The target is elongation factor 1-beta from Methanococcus aeolicus.

Target sequence: MGIVMVKLKVMPVSPEVNKDELSAKIKETVESMDIICRNIEVEPLAFGLYAVFPLIEMEEKEGGTEPVEEALANLDDVESVESVEVSLV

Starting antibody Fv (each chain numbered sequentially; H: marks heavy, L: light, and target residues have no prefix): VH: QITLKESGPTLVKPTQTLTLTCTFSGFSLSFNFIGISWIRQPPGKALEWLASINYNGDTDNNPSLKSRLTVTKDTSKNQVVLTMTNMDPVDTATYYCARSYRISPDSTVMVVWGQGTLVTVSS VL: DIQMTQSPSSLSTSVGDRVTITCRASQGINKYLAWYQQKPGKAPKLLIYASSNLQSGVASRFSGSGSGTDFTFTISSLQPEDVATYFCQQSVDNTITFGQGTKLEIK

Modelled complex:
Amino acid sequence: MGIVMVKLKVMPVSPEVNKDELSAKIKETVESMDIICRNIEVEPLAFGLYAVFPLIEMEEKEGGTEPVEEALANLDDVESVESVEVSLV
Amino acid sequence: QITLKESGPTLVKPTQTLTLTCTFSGFSLSFNFIGISWIRQPPGKALEWLASINYNGDTDNNPSLKSRLTVTKDTSKNQVVLTMTNMDPVDTATYYCARSYRISPDSTVMVVWGQGTLVTVSS
Amino acid sequence: DIQMTQSPSSLSTSVGDRVTITCRASQGINKYLAWYQQKPGKAPKLLIYASSNLQSGVASRFSGSGSGTDFTFTISSLQPEDVATYFCQQSVDNTITFGQGTKLEIK
């Protein structure tokens, strides 16, 4: 039973996706899975494109982050989801 | 509590194949940032990474030893097995398995280590 | 692959002294350096990851800094239980490479 903080990177399907609405949907989706969403940061990249970085807190359990990554990847406005950093607690 | 223990022969003759088993408890190899890494240390010398296997079975091997190393896992037994061919006296070392964490795509660290097992390669 | 060079190879100093150990990478590794402590006859213990993040349960007298190629490990006030060999470690190039170690002793 360990607790970890995981930083995810979520890419929208286009720059036209509203970043505030996407962030809200990400938080809602994560929390619906009983995962704590500590914060969400949005970082501009280029040409209007941005990335969304939710920081989630979860237990080390079977399946890991794969269920939440899949749920986020299945959102209509999401192009991709990946884990970018884990902090050991 | 999380523990790892290395088991296998402590004496191996030159040219023989070494097989070591890492048996772990207190976790399953199912969290996607967790792997098992093998590291060795010749007496009084630096640590040398050998190979790693992650939760989904993908492996990474030290390129200087790649042709000699195989790592496999048996999730039903909570075991990871290292096989190293063509042993030589310079391979005499303490062999560790460790629970490793991929803390980013560019960083893996070994958080919990086994006690290690000394393998002597001698005729 | 990326070579890791530690300095010094050994160090003898007094309880209460500030200890500094350096690690140099042969090419840039961003912040992705870890430090391990190994006491005689024991497995290594992770102290610091990502250059400066202190592992849970590690004393606050230990710290790390640096990025790119030059990294520093510091013990602010040496204690008797800190006698050990210290290793740095990187994993940026899909391999794991350790420094040669620094043996720390008390005068």

All structures and binding effects here are computed rather than measured.

## Mutant 1

H:S28->T alters a CDR-H1 residue with no stable target contact. Introducing it leaves predicted affinity about the same, so the starting design remains the parent sequence, the one on which further mutations are made. Threonine also stays off the target, which probably explains the indifference.

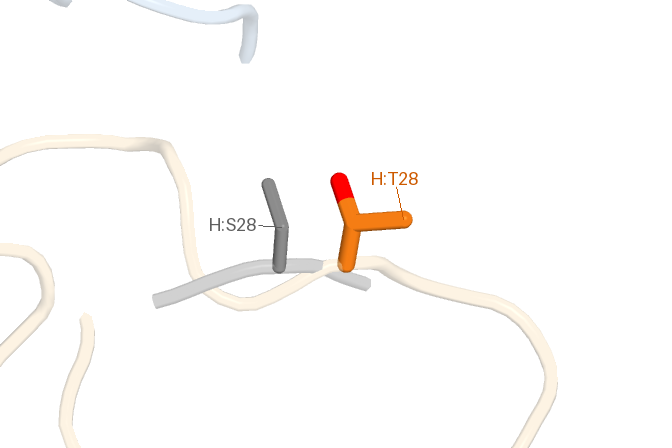
H:S28->T, with the old side chain gray and the new one orange; target residues, blue in close-ups, are too distant to appear. Throughout, dashed lines are the polar contacts of just the one model drawn; the discussion ignores those that don't recur across predictions.

## Mutant 2

H:I34->L changes a CDR-H1 residue that grazes E60, while H:R99->Y replaces the CDR-H3 arginine that forms a salt bridge with it. Our model suggests that the pair hinders recognition of the target, and it is dropped. No reliable pose emerges. Losing the positive charge beside E60 is a plausible cause, though the leucine may contribute.

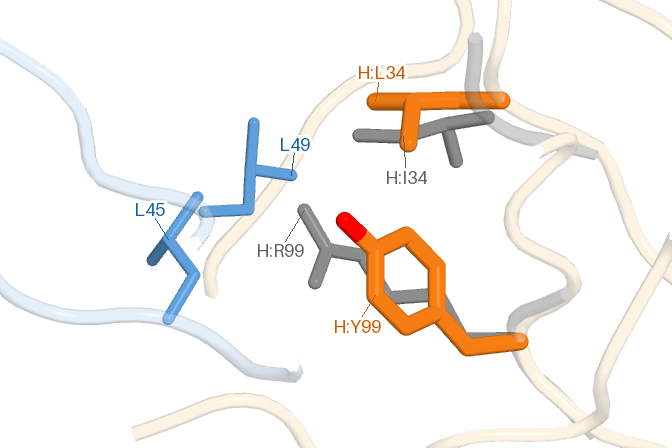
H:R99->Y and H:I34->L, with the old binder laid onto the new pose near target L45 and L49.

## Mutant 3

H:I103->F enlarges a CDR-H3 residue that lies against L88 and shares a backbone-to-backbone hydrogen bond with V86. For this binder, predicted association is on par with the parent sequence, which is retained. Phenylalanine keeps both interactions and reaches S87, but the L:K31 salt bridge to E85 and the L:Y49 contacts with L88 disappear. The gain and losses may cancel.

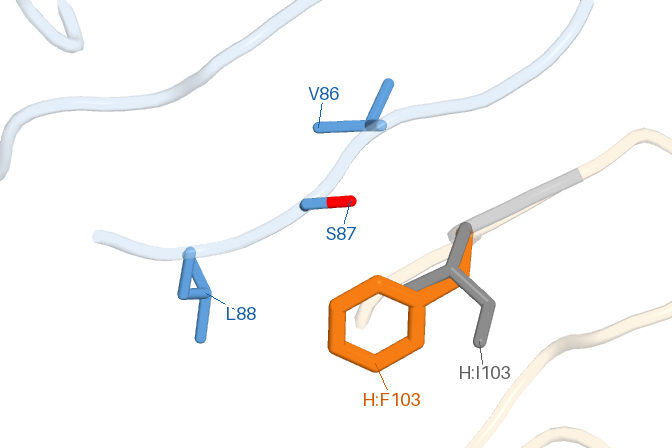
H:I103->F beside target V86, S87 and L88.

## Mutant 4

H:F31->M, H:Y101->I and L:Y49->E replace three aromatics. H:F31 in CDR-H1 rests on V4, E60 and G64. H:Y101 in CDR-H3 covers V4, E60, V86 and L88 and hydrogen-bonds to E60. Framework residue L:Y49 leans on L88 and hydrogen-bonds to its backbone.

Introducing the three decreases predicted affinity, and none is kept. The complex cannot be modelled with confidence. Removing broad rings from the target's hydrophobic side chains is probably costly, but the individual effects cannot be separated.

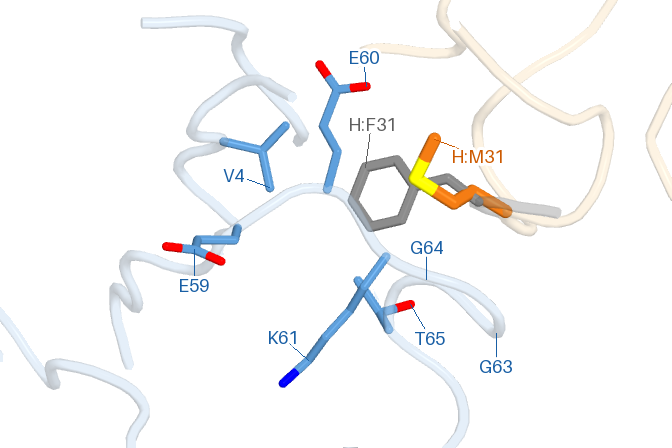
H:F31->M among target V4, E59, E60, K61 and G64.

## Mutant 5

H:N32->Q lengthens a CDR-H1 amide that hydrogen-bonds to the side chain and backbone of helical T65. It comes with L:D93->S, at a CDR-L3 position lacking steady contact. Our model suggests that the pair enhances recognition, and this becomes the parent sequence.

Glutamine preserves both bonds, neighbouring H:F31 now touches K61, and L:S93 stays off the target. The longer amide may let the loop settle better, and removing a negative charge may suit this glutamate-rich site. Either could account for the gain.

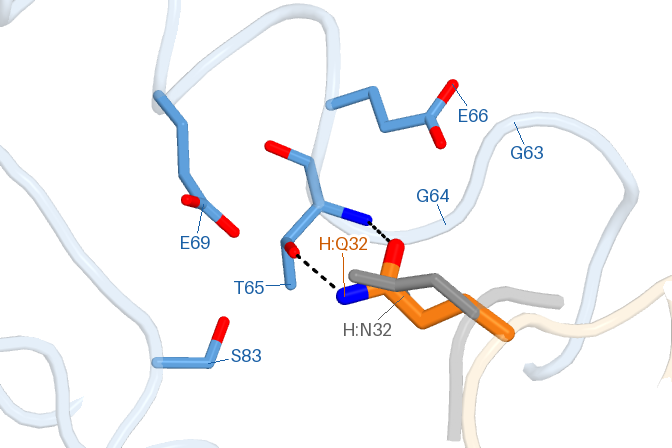
H:N32->Q near target G64, T65, E66 and E69.

## Mutant 6

H:F31->Y adds a hydroxyl to the ring lying on V4, E60, K61 and G64, and H:V111->W enlarges a CDR-H3 residue that only brushes L88. Predicted association is strongly disfavored relative to the parent sequence, so both are discarded.

Tryptophan packs against L88, but the tyrosine trades V4 and G64 for E62. H:F33 also loses S83, and H:Y101 its packing against E60. The hydroxyl may draw the ring out of a nonpolar niche, or the bulky tryptophan may displace the loops.

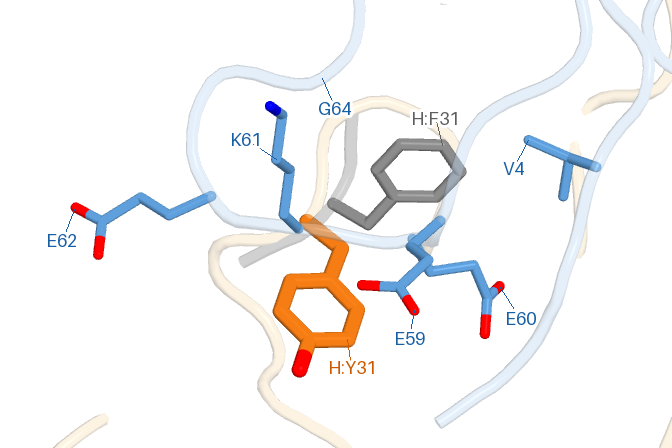
H:F31->Y with target V4, E60, K61, E62 and G64.

## Mutant 7

This mutant combines H:N54->W in CDR-H2, L:Q55->L in CDR-L2 and L:T95->V in CDR-L3. L:Q55 grazes L88, and the others have no lasting contact. Introducing the set increases predicted affinity, and all three are carried forward.

The new side chains engage the target no more than the old. Elsewhere, H:Q32 gains packing against G64 and H:I34 against E60, while H:Y101 loses V86. These more hydrophobic residues may act by adjusting the loops, but none can be credited alone.

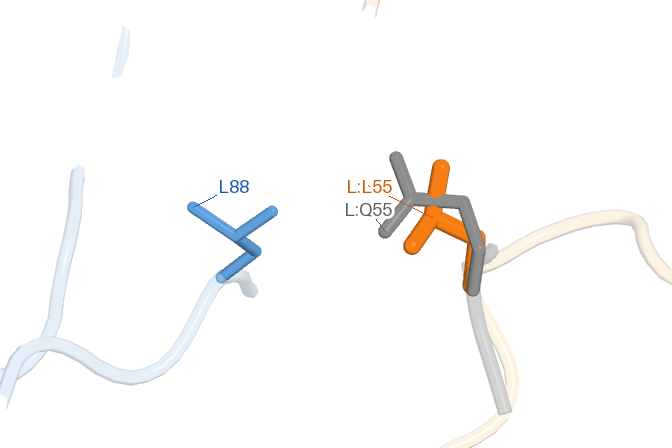
L:Q55->L next to target L88.

## Mutant 8

L:N94->G removes a CDR-L3 side chain that makes no consistent contact. Our model suggests that it slightly enhances recognition, and it joins the parent sequence. Glycine makes no steady contact either, so the contacts do not explain this small gain.

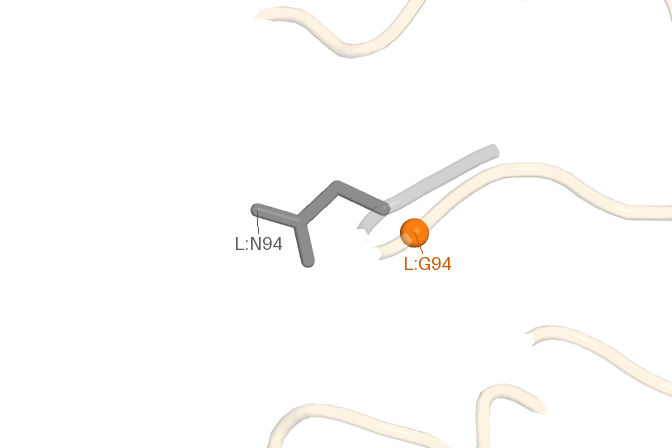
L:N94->G, with no target residue close enough to draw.

## Mutant 9

H:Q32->N and L:G94->N restore starting residues, while H:F33->Y adds a hydroxyl in CDR-H1. H:Q32 touches G64 and bonds to T65, L:G94 is off the interface, and H:F33 nestles among V6, T65, S83 and V86.

For this binder, predicted association is far less favorable, and the parent sequence stands. Its pose is uncertain. A hydroxyl between the target's valines could be costly to bury, but the two reversions may also be responsible.

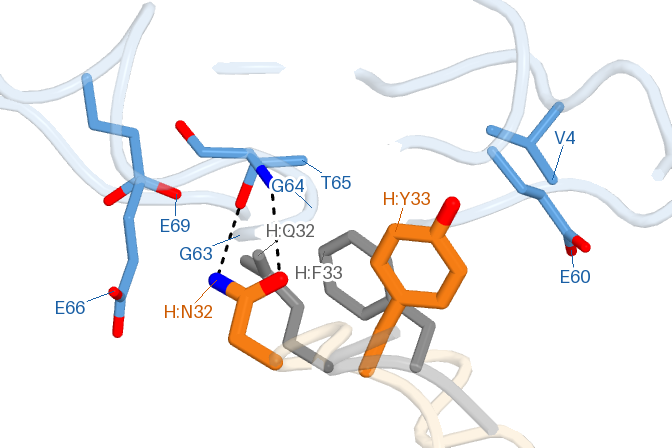
H:Q32->N and H:F33->Y near target V4, E60, G64, T65 and E66.

## Mutant 10

H:Q32->N shortens the amide at G64 and T65, this time alongside L:S93->G, at a position without steady contact. Introducing the pair sharply decreases predicted affinity, and neither is kept.

Asparagine still makes both T65 bonds, and H:S30 gains a backbone bond to G63. However, H:F31 loses E59 and K61, and H:Y101 loses V4. The shorter amide may hold T65 at the expense of nearby packing. That fits mutant 5, although both comparisons also change light-chain position 93.

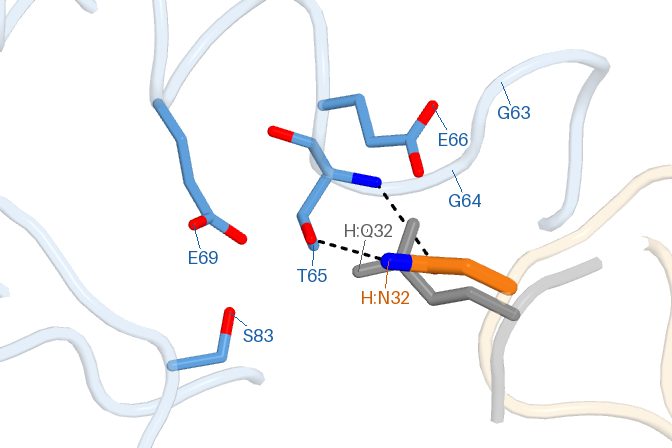
H:Q32->N beside target G63, G64, T65 and E66.

## Mutant 11

H:F33->L replaces the ring seated against V6, T65, S83 and V86. Our model suggests that it severely hinders recognition, so phenylalanine stays. No dependable pose is found. As a lone mutation, it implies that hydrophobicity is not enough here: the space between the target's helix and strands probably needs a large, flat ring.

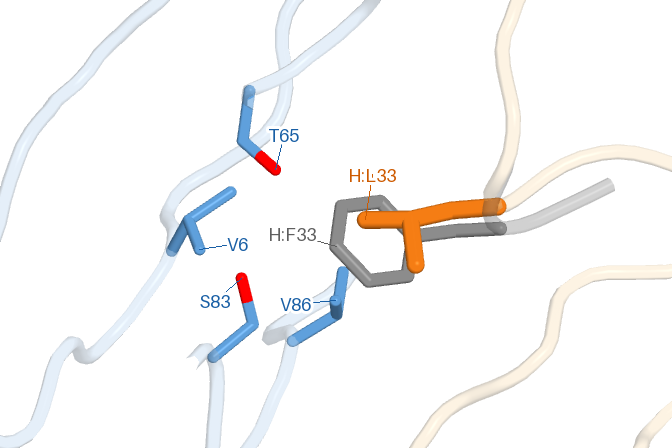
H:F33->L among target V6, T65, S83 and V86.

## Mutant 12

H:F33->L removes the same ring from V6, T65, S83 and V86, while H:I34->L reshapes its neighbour, which rests on E60. Predicted association is heavily disfavored relative to the parent sequence, and the pair is rejected. The binder's placement is again unresolved, and the second leucine evidently does not make up for the missing ring.

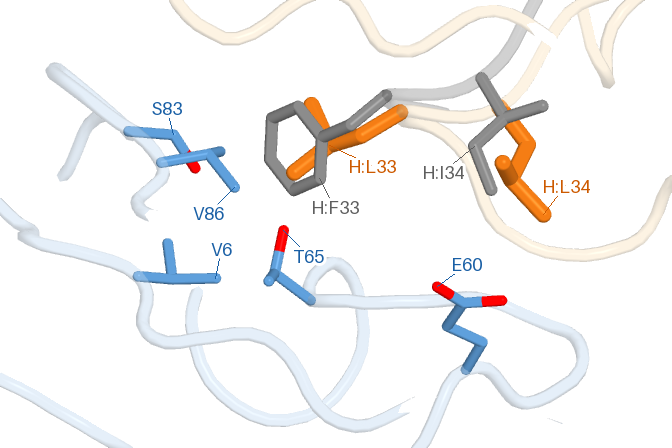
H:F33->L and H:I34->L with target V6, E60, T65, S83 and V86.

## Mutant 13

H:F33->M, H:R99->Y and L:Y49->M replace, respectively, the ring against V6 and V86, the salt bridge to E60 and the tyrosine holding L88. Introducing them greatly decreases predicted affinity, and the parent sequence is unchanged. No trustworthy contacts can be assigned. Flexible methionines are probably poor substitutes for rings, and tyrosine lacks arginine's charge, but each mutation's share is unknown.

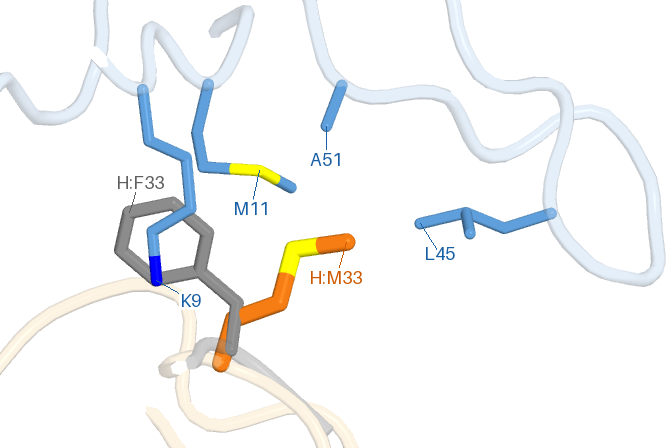
H:F33->M, with the old binder laid onto the new pose near target K9, M11, L45 and A51.

## Mutant 14

L:Y49->F removes only the hydroxyl from the framework residue that contacts L88 and hydrogen-bonds to its backbone. Our model suggests that this strongly hinders recognition, so tyrosine is retained. The mutant has no well-defined pose. The hydroxyl appears important, though that bond may not be the whole reason, since mutants 1 and 3 lose it without a clear penalty.

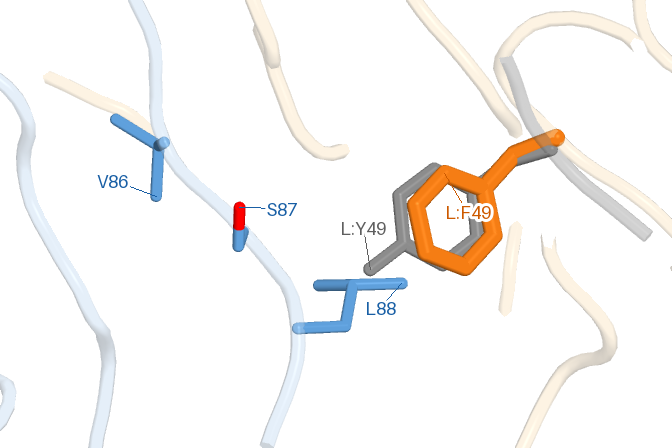
L:Y49->F near target V86, S87 and L88.

## Mutant 15

L:S91->G trims a CDR-L3 residue with no persistent target contact. For the binder carrying it, predicted association is favored over the parent sequence, and the mutation is adopted. Glycine adds no direct contact to explain this. It may give neighbouring residues room or allow a different loop shape.

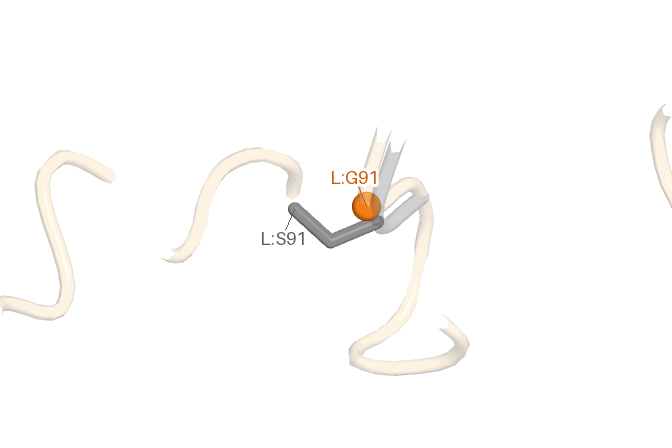
L:S91->G, with no target residue near enough to show.

## Mutant 16

H:Q32->Y, H:Y101->K and H:I103->W alter three contact residues. H:Q32 bonds to T65, H:Y101 covers V4, E60 and L88 while bonding to E60, and H:I103 pairs with the V86 backbone and touches L88.

Introducing them lowers predicted affinity substantially, and they are discarded. No convincing pose results. Losing the amide at T65, placing a charge by V4 and L88, and crowding the target's strand could each contribute.

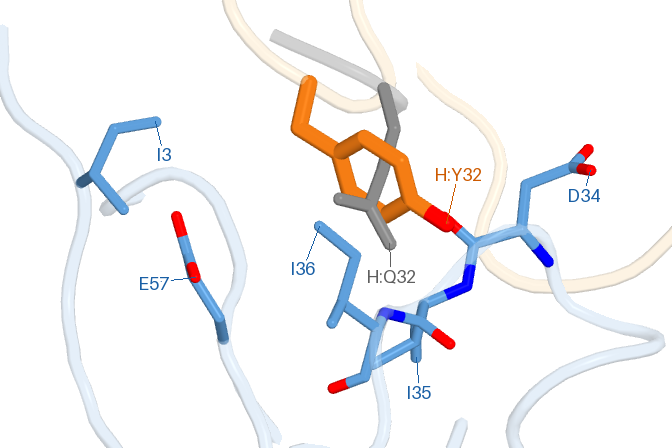
H:Q32->Y, with the old binder laid onto the new pose near target I3, D34, I35, I36 and E57.

## What the predictions favor

The best design overall is mutant 15: VH: QITLKESGPTLVKPTQTLTLTCTFSGFSLSFQFIGISWIRQPPGKALEWLASIWYNGDTDNNPSLKSRLTVTKDTSKNQVVLTMTNMDPVDTATYYCARSYRISPDSTVMVVWGQGTLVTVSS VL: DIQMTQSPSSLSTSVGDRVTITCRASQGINKYLAWYQQKPGKAPKLLIYASSNLLSGVASRFSGSGSGTDFTFTISSLQPEDVATYFCQQGVSGVITFGQGTKLEIK

It carries H:N32->Q, H:N54->W, L:Q55->L, L:S91->G, L:D93->S, L:N94->G and L:T95->V. Its predicted binding is far better than the starting design's, and its interface is modelled with confidence.

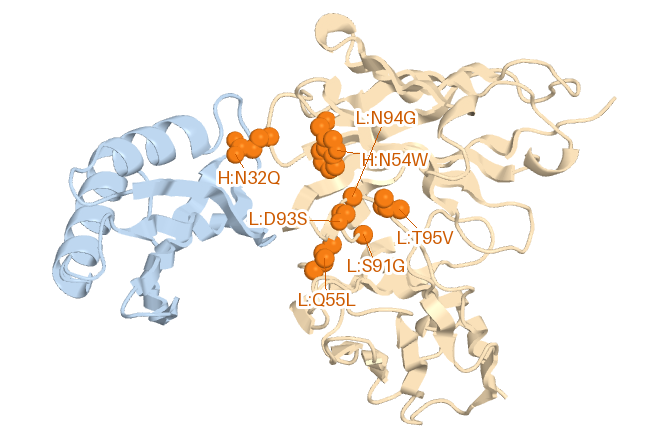
The final complex, with the target pale blue, the binder pale orange and side chains that differ from the start as orange spheres.

The predictions favor an aromatic core supported by well-placed polar groups. In CDR-H1, that means phenylalanine at H:31 over V4, M58 to K61 and G64, an amide at H:32 (probably best as glutamine) for T65, and phenylalanine at H:33 against V6, T65, S83 and V86. Target E60 is met by the charge of H:R99, the hydrogen bond of H:Y101 and the packing of H:I34. Along E85 to L88, H:I103 supplies a backbone bond and tolerates phenylalanine, L:K31 and L:Y32 engage E85, and L:Y49 holds L88.

The clearest things to avoid, each tested alone, are replacing the H:F33 ring with leucine and removing the L:Y49 hydroxyl. Replacing H:F31, H:R99 or H:Y101 also looks unfavorable, though that evidence comes only from combined mutations. The predictions favor preserving this core and tuning its surroundings, with small, uncharged residues in CDR-L3 and, as a group, hydrophobic ones at H:54, L:55 and L:95.